# Shaping a minibinder for a DDE Tnp4 domain-containing protein

A lone tyrosine sits on a loop amid the mostly helical, largely hydrophobic site considered here. It belongs to the target, a metazoan DDE Tnp4 domain-containing protein, whose sequence below may be just one domain of the whole.

Target: MMFFLRVRLSYGIEDLAFRFGVSKGQVSKHFHNVLDIVYVKTKPLIKWPDRDVLRLTMPTSFRKFFKKCAVIIDCSEVFVERPSDLMARAQVWSNYKHHSTIKFLIGITPQGTISYISKCAGGRISDKEIVEQSSLVNYLLPGDVILADRGFTCQDHVGMYMAEIKMPPFTKGKKQLEKYDVDWSRELSLVRVNVERVIGVLKQKYTILQNILPVQYCEASTCGDTNVTVIDKIVHACCALVNLCPSIVSQD

Starting minibinder, 65 residues: MKKSLEEEYEEAMRLAEKIIRKYAEEKGEDEKDFSEDEKEAIAAIILLSGSDPEELEPKARFLLQ

This is the structural model for those sequences.
């Protein structure tokens, strides 16, 4: 029960300790034990699908302009307590949020399933940098298309894998877009709503992702994988749980 | 009738135990080999996903592999 209350309703450790009549240390230990199990058991729910399956099941809304779409990407952030170390603080600070943050890359299929989650990085990382440092490109096959927002200016990096990244067009040097570019841009905006909806549902269902988390969650976990933090496990588990939810998938 | 959160959680725990029992029987394993933390994890997955019991059994079976 403690784990559910912390993830779904964002109960604090002290509040849980009072409710269950145990020490804060016991609450924290129990949370980490259950998180480690949930993370391992839900990890297979985040899968990169076969390209043939993606293309055979491509939603109608993607078939006009985006029939080679392998993934739609965006970034999301989680607030963390301000670290006391100046170097760590400089790494997690986000100017537009006025808080220290951790950032992660999320990828969804055209069908609305979460197929990729990056490790979390300090919130000052750019959208371009998080893609370039991520394992996302290792899943790409020649001719695959990534759909993204502006700011994902990693066309050269993605091109090294014989894939493309497509963003809303710029009107630089022209007053107007041609009709084809206007139609294409509208359709891109419509299909990108899917990733915004998934991120919205993720944070609405798992309110722990909207709270200010302990800075200790940026440290290596007890799971034995020293490269995976507690925040990485929380984000990944919550994303995997979104894939289990019955009513998120968009229709043809 | 609206159920309390505690009632919903207890129902999820009973469902988790039922799923573990079915899986253990199919694999020739003992239900007692599953820890209380594992049962709570499965119950939490049930509640956090908001899935129908009939949809949950196939999904939760995947998690026991």
């Amino acid at each position: 029960m403690m784990f559910f209350l912390r993830v779904r309703l964002s109960y604090g450790i002290e509040d849980l300790a009072f409710r269950f009549g145990v020490s804060k240390g016991q609450v924290s230990k129990h949370f980490h034990n259950v998180l480690d199990i949930v993370y391992v058991k839900t990890k297979p729910l985040i899968k990169w699908p076969d390209r043939d399956v993606l293309r055979l099941t491509m939603p109608t809304s993607f078939r006009k302009f985006f029939k080679k779409c392998a993934v739609i990407i965006d970034c999301s952030e989680v607030f963390v307590e301000r670290p006391s170390d100046l170097m760590a603080r400089a790494q997690v600070w986000s100017n537009y949020k006025h808080h220290s943050t951790i950032k992660f890359l999320i990828g969804i299929t055209p069908q609305g399933t979460i197929s990729y989650i990056s490790k979390c990085a300090g919130g000052r990382i750019s959208d371009k940098e998080i893609v370039e440092q991520s394992s996302l490109v290792n899943y790409l096959l020649p001719g695959d298309v990534i759909l993204a927002d502006r700011g994902f200016t990693c066309q050269d990096h993605v091109g090294m894998y014989m894939a493309e990244i497509k963003m809303p067009p710029f009107t630089k040097g022209k007053k107007q877009l041609e009709k084809y570019d206007v139609d294409w841009s509208r359709e891109l905006s419509l299909v990108r709503v899917n990733v915004e909806r998934v991120i919205g549902v993720l944070k609405q269902k798992y309110t722990i992702l909207q709270n200010i988390l302990p800075v200790q969650y940026c440290e290596a976990s007890t799971c034995g994988d020293t490269n995976v933090t507690v925040i990485d496990k929380i984000v990944h588990a919550c994303c995997a749980l979104v894939n289990l939810c019955p009513s998120i998938v968009s229709q043809d | 009738m609206k159920k309390s959160l505690e009632e919903e959680y207890e129902e999820a725990m009973r469902l988790a135990e039922k799923i573990i029992r079915k899986y253990a029987e199919e694999k020739g394993e003992d239900e007692k080999d599953f820890s209380e933390d594992e049962k709570e994890a499965i119950a939490a997955i049930i509640l956090l996903s908001g899935s129908d019991p009939e949809e949950l059994e196939p999904k939760a079976r995947f998690l026991l592999q």

The binder starts with its second helix lying across the site, where its Leu48 meets that tyrosine, target Tyr206. Helices 1 and 3 add further contacts. Every structure and effect on binding here is a computed guess, presumably a reasonable one, and none is a measurement. Each candidate makes several changes to the incumbent, the best binder so far, and is compared with it.

1. What do Leu5→Pro, Leu47→Val and Pro53→Glu do to the starting design? Predicted affinity is higher, and all three carry forward. In helix 1, Pro5 trades leucine's contact with target Met1 for target Leu9 while staying against target Phe4. Val47 keeps helix 2 touching that same ring, and Glu53 has no lasting contact. Compact side chains may suit this hydrophobic patch, though no single change can take the credit.

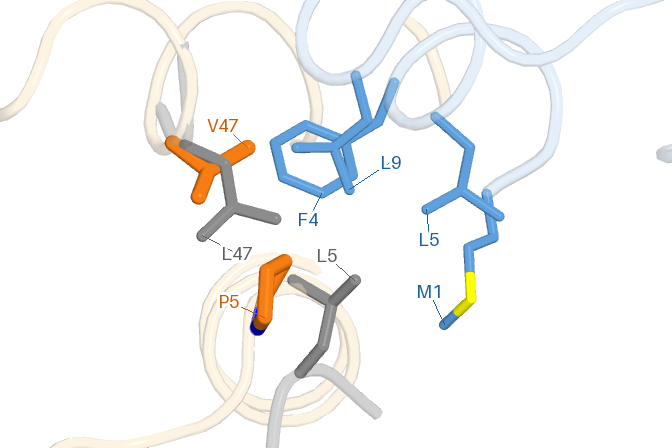
Leu5→Pro and Leu47→Val near target Met1, Phe4 and Leu9, with old side chains gray, new ones orange and target residues blue. In every panel, a dashed line is a polar contact in that particular model; a bond that most other predictions lack is treated as absent in the text.

2. How do Tyr9→Phe, Ala41→Val and Phe62→Tyr fare? The candidate underperforms badly in silico. Phe9, lacking a hydroxyl, loses the hydrogen bond to the backbone of target Met1. Val41 adds a contact with target Val38, and Tyr62 with target Pro44, but binder Asp37 and Glu40 come away from target Val34. The missing bond and crowding at position 41 are both plausible causes.

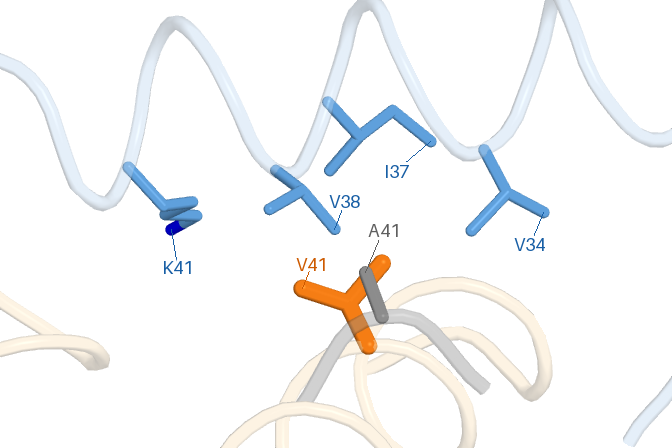
Ala41→Val beside target Val34, Ile37, Val38 and Lys41.

3. What happens with Ala41→Ile, Leu48→Tyr and Ser49→Val? Predicted affinity is far lower. In the incumbent, these helix 2 residues meet target Ile37, the pocket around target Tyr206, and target Leu244, respectively. The candidate cannot be placed reliably, so its contacts are unknown. Enlarging all three side chains may keep the helix from seating.

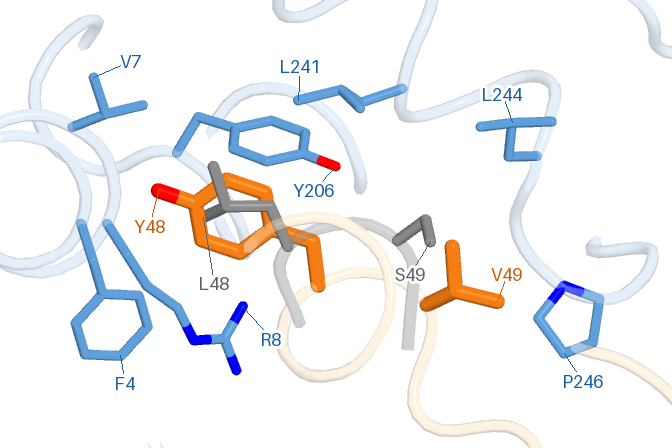
Leu48→Tyr and Ser49→Val among target Phe4, Tyr206, Leu241 and Leu244.

4. Where do Pro5→Gly and Glu40→Val lead? They lead to lower predicted affinity. Glu40, in helix 2, hydrogen-bonds to target His30 and the backbone of target Met1, while valine's side chain cannot and only rests against target Val34. Gly5 merely grazes target Met1 and Phe4, and may also loosen helix 1. Either change could be responsible.

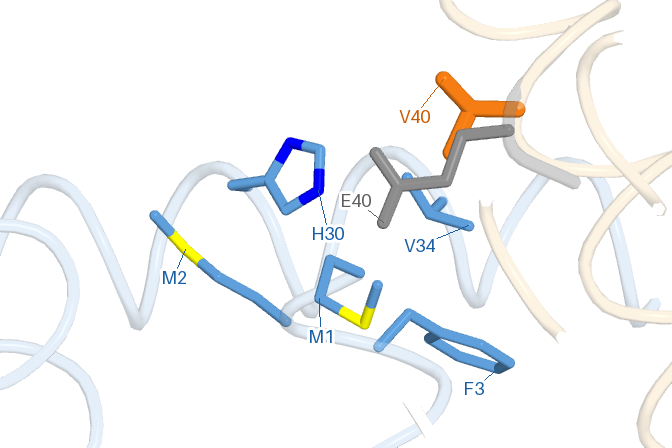
Glu40→Val with target Met1, Met2, Phe3, His30 and Val34.

5. What about Tyr9→Thr, Glu40→His and Val47→Gln? This set underperforms the incumbent in silico. His40 touches target His30 but makes none of glutamate's hydrogen bonds. The shorter Thr9 loses both the bond to target Met1 and the contact with target Phe4. Gln47 still meets that ring, although a polar amide is probably a poorer partner for it.

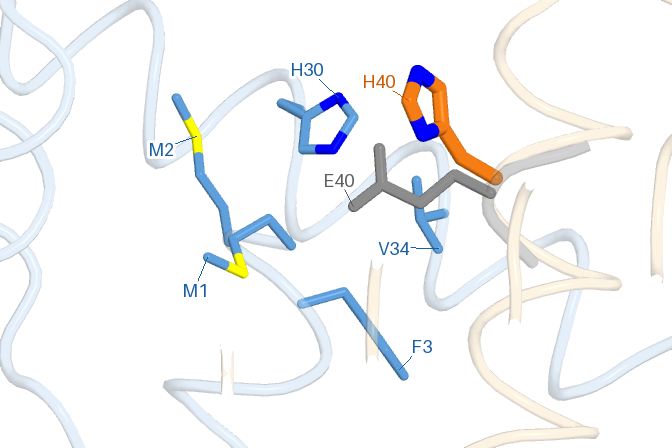
Glu40→His near target Met1, His30 and Val34.

6. How does the design respond to Glu6→Lys and Leu63→Ile? Its predicted affinity drops. Lys6 lies against target Met1 as glutamate does, but with the opposite charge. In helix 3, Ile63 still touches target Lys41 yet loses the backbone hydrogen bond to it, and binder Ile42 parts from that lysine too. The charge reversal or this looser hold may explain the drop.

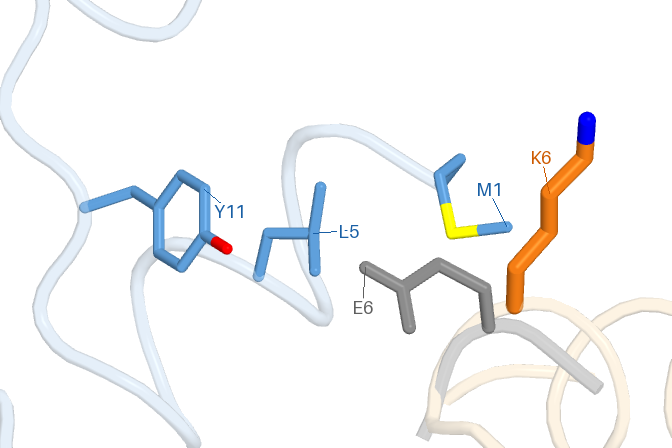
Glu6→Lys alongside target Met1, Leu5 and Tyr11.

7. What comes of two loop changes, Phe34→Tyr and Ser51→Met? The candidate outperforms in silico and becomes the incumbent. Met51 reaches target Leu244, where serine has no stable contact, while position 34 stays off the interface. Elsewhere, binder Glu8 gains a salt bridge with target Arg8. A flexible, oily side chain covering a leucine is an appealing explanation, but Met51 is not tested alone.

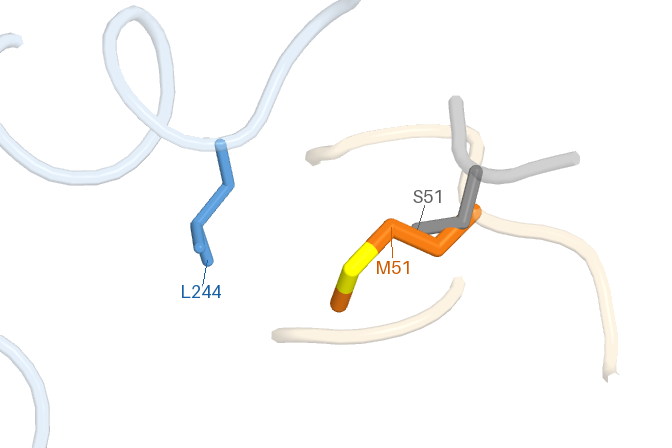
Ser51→Met next to target Leu244.

8. What is the effect of Pro5→Tyr and Glu8→Tyr? Predicted affinity falls steeply. Tyr5 retains proline's partners, target Phe4 and Leu9, but Tyr8 gives up the salt bridge to target Arg8 and finds nothing in return. That lost charge pair is the most visible cost, though the bulk at position 5 may also count.

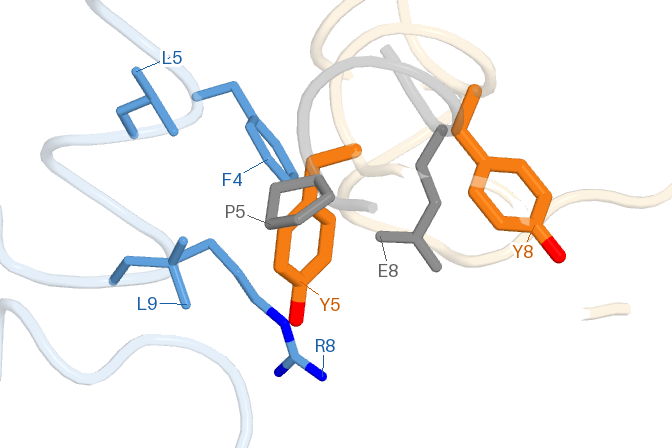
Pro5→Tyr and Glu8→Tyr with target Phe4, Arg8 and Leu9.

9. How do Glu8→Asp, Ile42→Leu and Val47→Phe compare with the incumbent? They underperform by a wide margin in silico. Asp8 keeps the charge but loses the bridge to target Arg8, perhaps for lack of reach. Phe47 stays on target Phe4 without valine's backbone hydrogen bond to that arginine. Target Lys41, meanwhile, loses both binder position 42 and its salt bridge with binder Glu38.

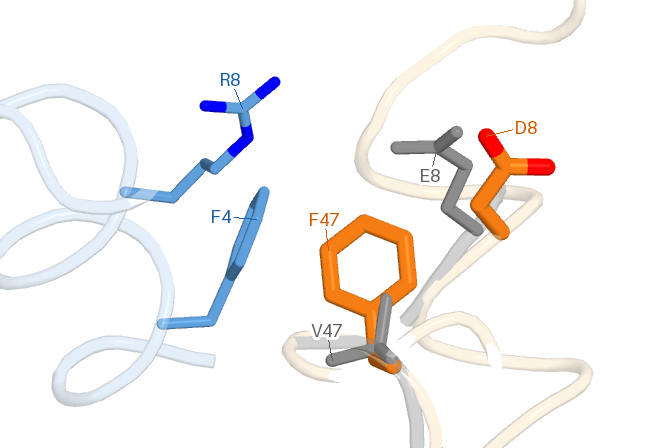
Val47→Phe and Glu8→Asp beside target Phe4 and Arg8.

10. What follows from Val47→Ile, Ser49→Thr and Phe62→Tyr? The computed affinity is lower. Ile47 lacks the backbone bond to target Arg8, and while Thr49 adds a contact with target Leu241, binder Met51 slips off target Leu244. Tyr62 keeps phenylalanine's partners. This end of helix 2 seems to have little room for extra bulk.

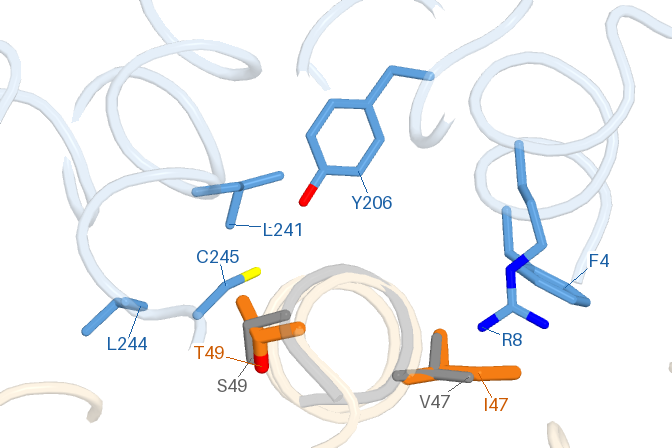
Ser49→Thr and Val47→Ile near target Phe4, Arg8, Leu241 and Leu244.

11. What do Glu17→Lys and Phe62→Met bring? They bring higher predicted affinity, and both join the incumbent. Position 17, in helix 1, has no persistent target contact either way. Met62 keeps target Leu45 and releases target Pro44, while binder Asp37 gains a hydrogen bond to target His30 and a contact with target Val34. The binder may settle differently, but the changed residues' own contacts do not explain the gain.

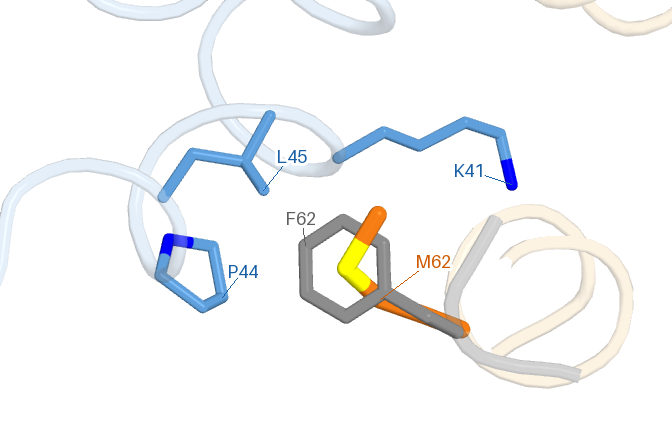
Phe62→Met with target Lys41, Pro44 and Leu45.

12. How do Glu31→Phe and Asp37→Glu turn out? Predicted affinity is essentially unchanged, so the incumbent stays. Loop position 31 remains clear of the target. Glu37 holds on to target Val34 but drops the hydrogen bond to target His30, which suggests that this bond is dispensable.

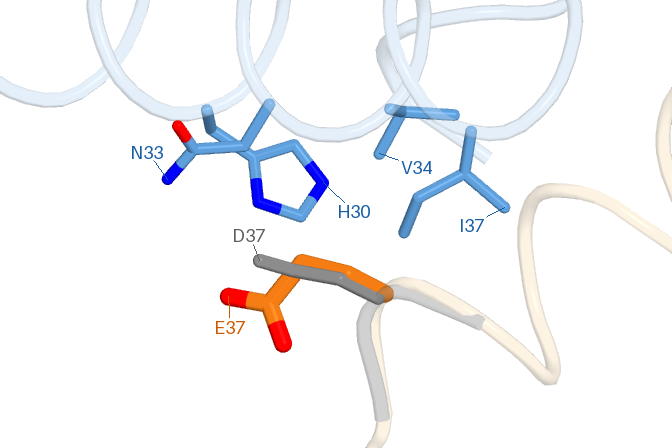
Asp37→Glu beside target His30, Asn33, Val34 and Ile37.

13. Where do Glu8→Met and Glu38→Leu leave the design? It underperforms in silico. Each change removes a salt bridge, to target Arg8 and Lys41 respectively. Met8 finds no steady partner, and Leu38 only brushes target Ile37 and Lys41. Hydrophobic side chains appear to be poor substitutes for acids opposite these positive charges.

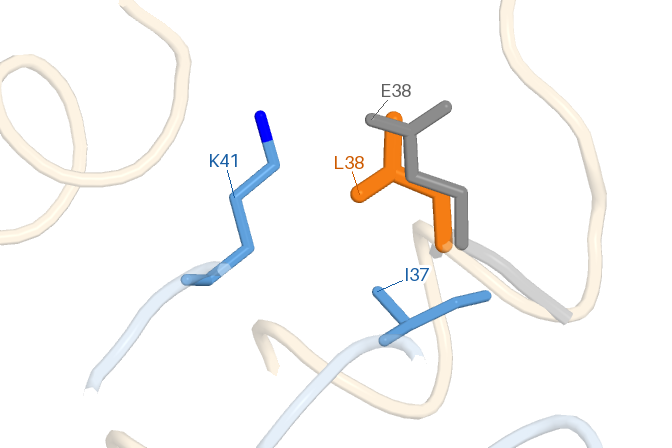
Glu38→Leu next to target Ile37 and Lys41.

14. What if Asp37→Glu is paired with Ser49→Gly? Predicted affinity is lower. Glu37 again lacks the bond to target His30, and Gly49 exchanges serine's contact with target Leu244 for a hydrogen bond between its backbone and that of target Cys245. Since candidate 12 tolerates Glu37, suspicion falls on glycine, which offers no side chain and tends to destabilize helices.

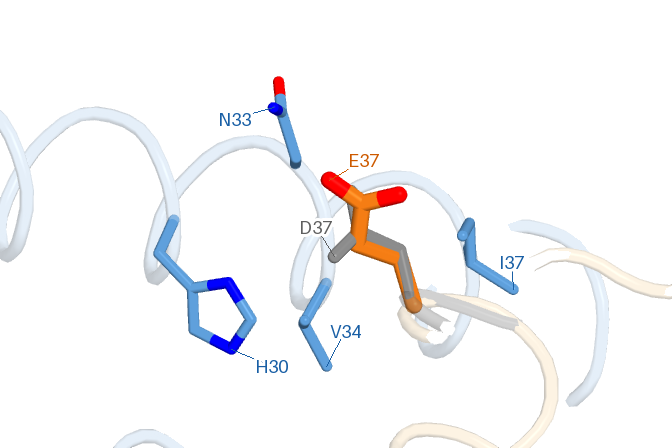
Asp37→Glu with target His30, Asn33 and Val34.

15. How do Leu48→Trp and Leu63→Met perform? In silico, they underperform heavily. Leu48 nestles among target Phe4, Val7, Arg8, Tyr206 and Leu241. Trp48 keeps these neighbors and adds target Phe3, but loses the backbone hydrogen bond to target Tyr206, and binder Glu8 loses its salt bridge. Met63 retains its backbone bond to target Lys41 and adds packing there. The large indole may wedge the interface apart.

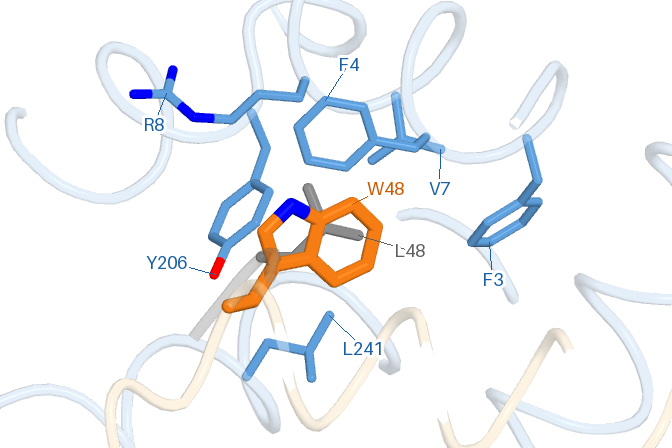
Leu48→Trp among target Phe3, Phe4, Val7, Arg8, Tyr206 and Leu241.

16. What results from Pro5→Phe, Asp37→Ser and Leu48→Val? Predicted affinity is much lower. No trustworthy arrangement of the complex emerges, so the new contacts cannot be read. Valine may underfill leucine's pocket by target Tyr206, but the changes facing target Phe4 and His30 could contribute too.

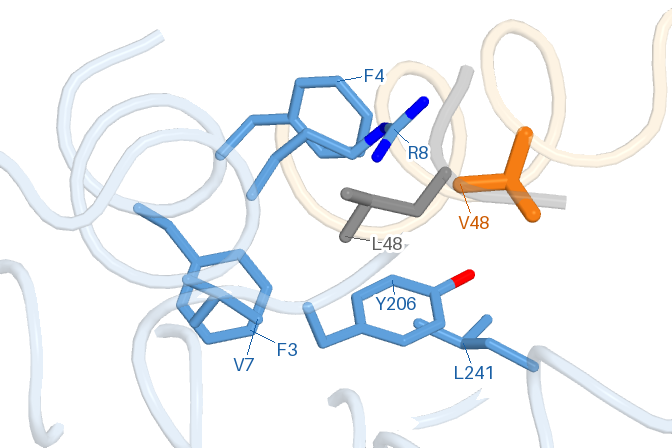
Leu48→Val with target Phe4, Val7, Tyr206 and Leu241.

17. What do Glu6→Asp, Leu63→Met and Gln65→Met do? The candidate greatly underperforms in silico. Asp6 stays on target Met1 and gains a salt bridge to target Arg19, yet binder Glu8 loses target Arg8, and binder Asp37 loses target His30 and Val34. Met63 keeps its backbone bond to target Lys41, while Met65 lacks glutamine's faint contact there. The new bridge may pull the binder out of position, though the contacts hardly explain so large a fall.

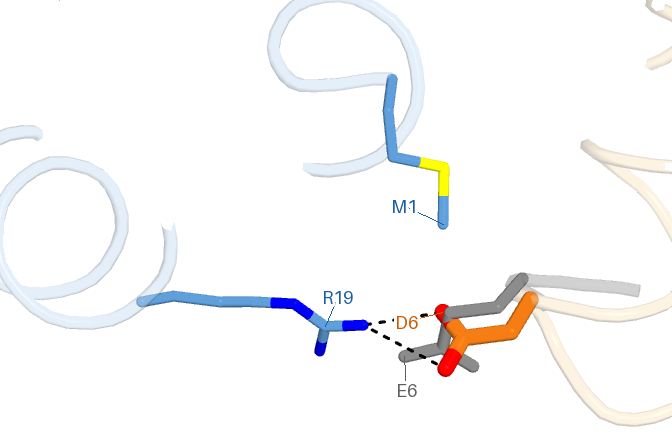
Glu6→Asp near target Met1 and Arg19.

The best design overall is candidate 11, with far higher predicted affinity than the start and a confidently modelled interface. It carries Leu5→Pro, Glu17→Lys, Phe34→Tyr, Leu47→Val, Ser51→Met, Pro53→Glu and Phe62→Met.

Final sequence: MKKSPEEEYEEAMRLAKKIIRKYAEEKGEDEKDYSEDEKEAIAAIIVLSGMDEEELEPKARMLLQ

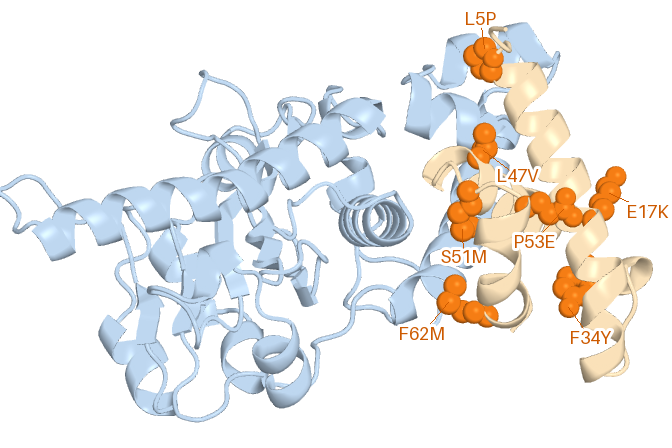
The whole final complex, with the target pale blue, the binder pale orange and side chains that differ from the start as orange spheres.

What does this target want from a binder? Because the changes come in groups, preferences at single positions are inferences. The predictions favor a closely fitted hydrophobic face on helix 2: leucine at 48 in the pocket by target Tyr206, isoleucine at 45, alanines at 41 and 44, valine at 47 and a small serine at 49. Around it, they favor proline at 5 against target Phe4 and Leu9, and methionines at 51 and 62 against target Leu244 and Leu45.

The predictions also favor polar anchors: binder Glu40 and Tyr9 bonding to the backbone at the start of the target chain, and binder Glu8 and Glu38 pairing with target Arg8 and Lys41. They disfavor designs that remove those anchors, resize binder Leu48, add bulk at binder positions 41, 47 or 49, or put glycine at 5 or 49.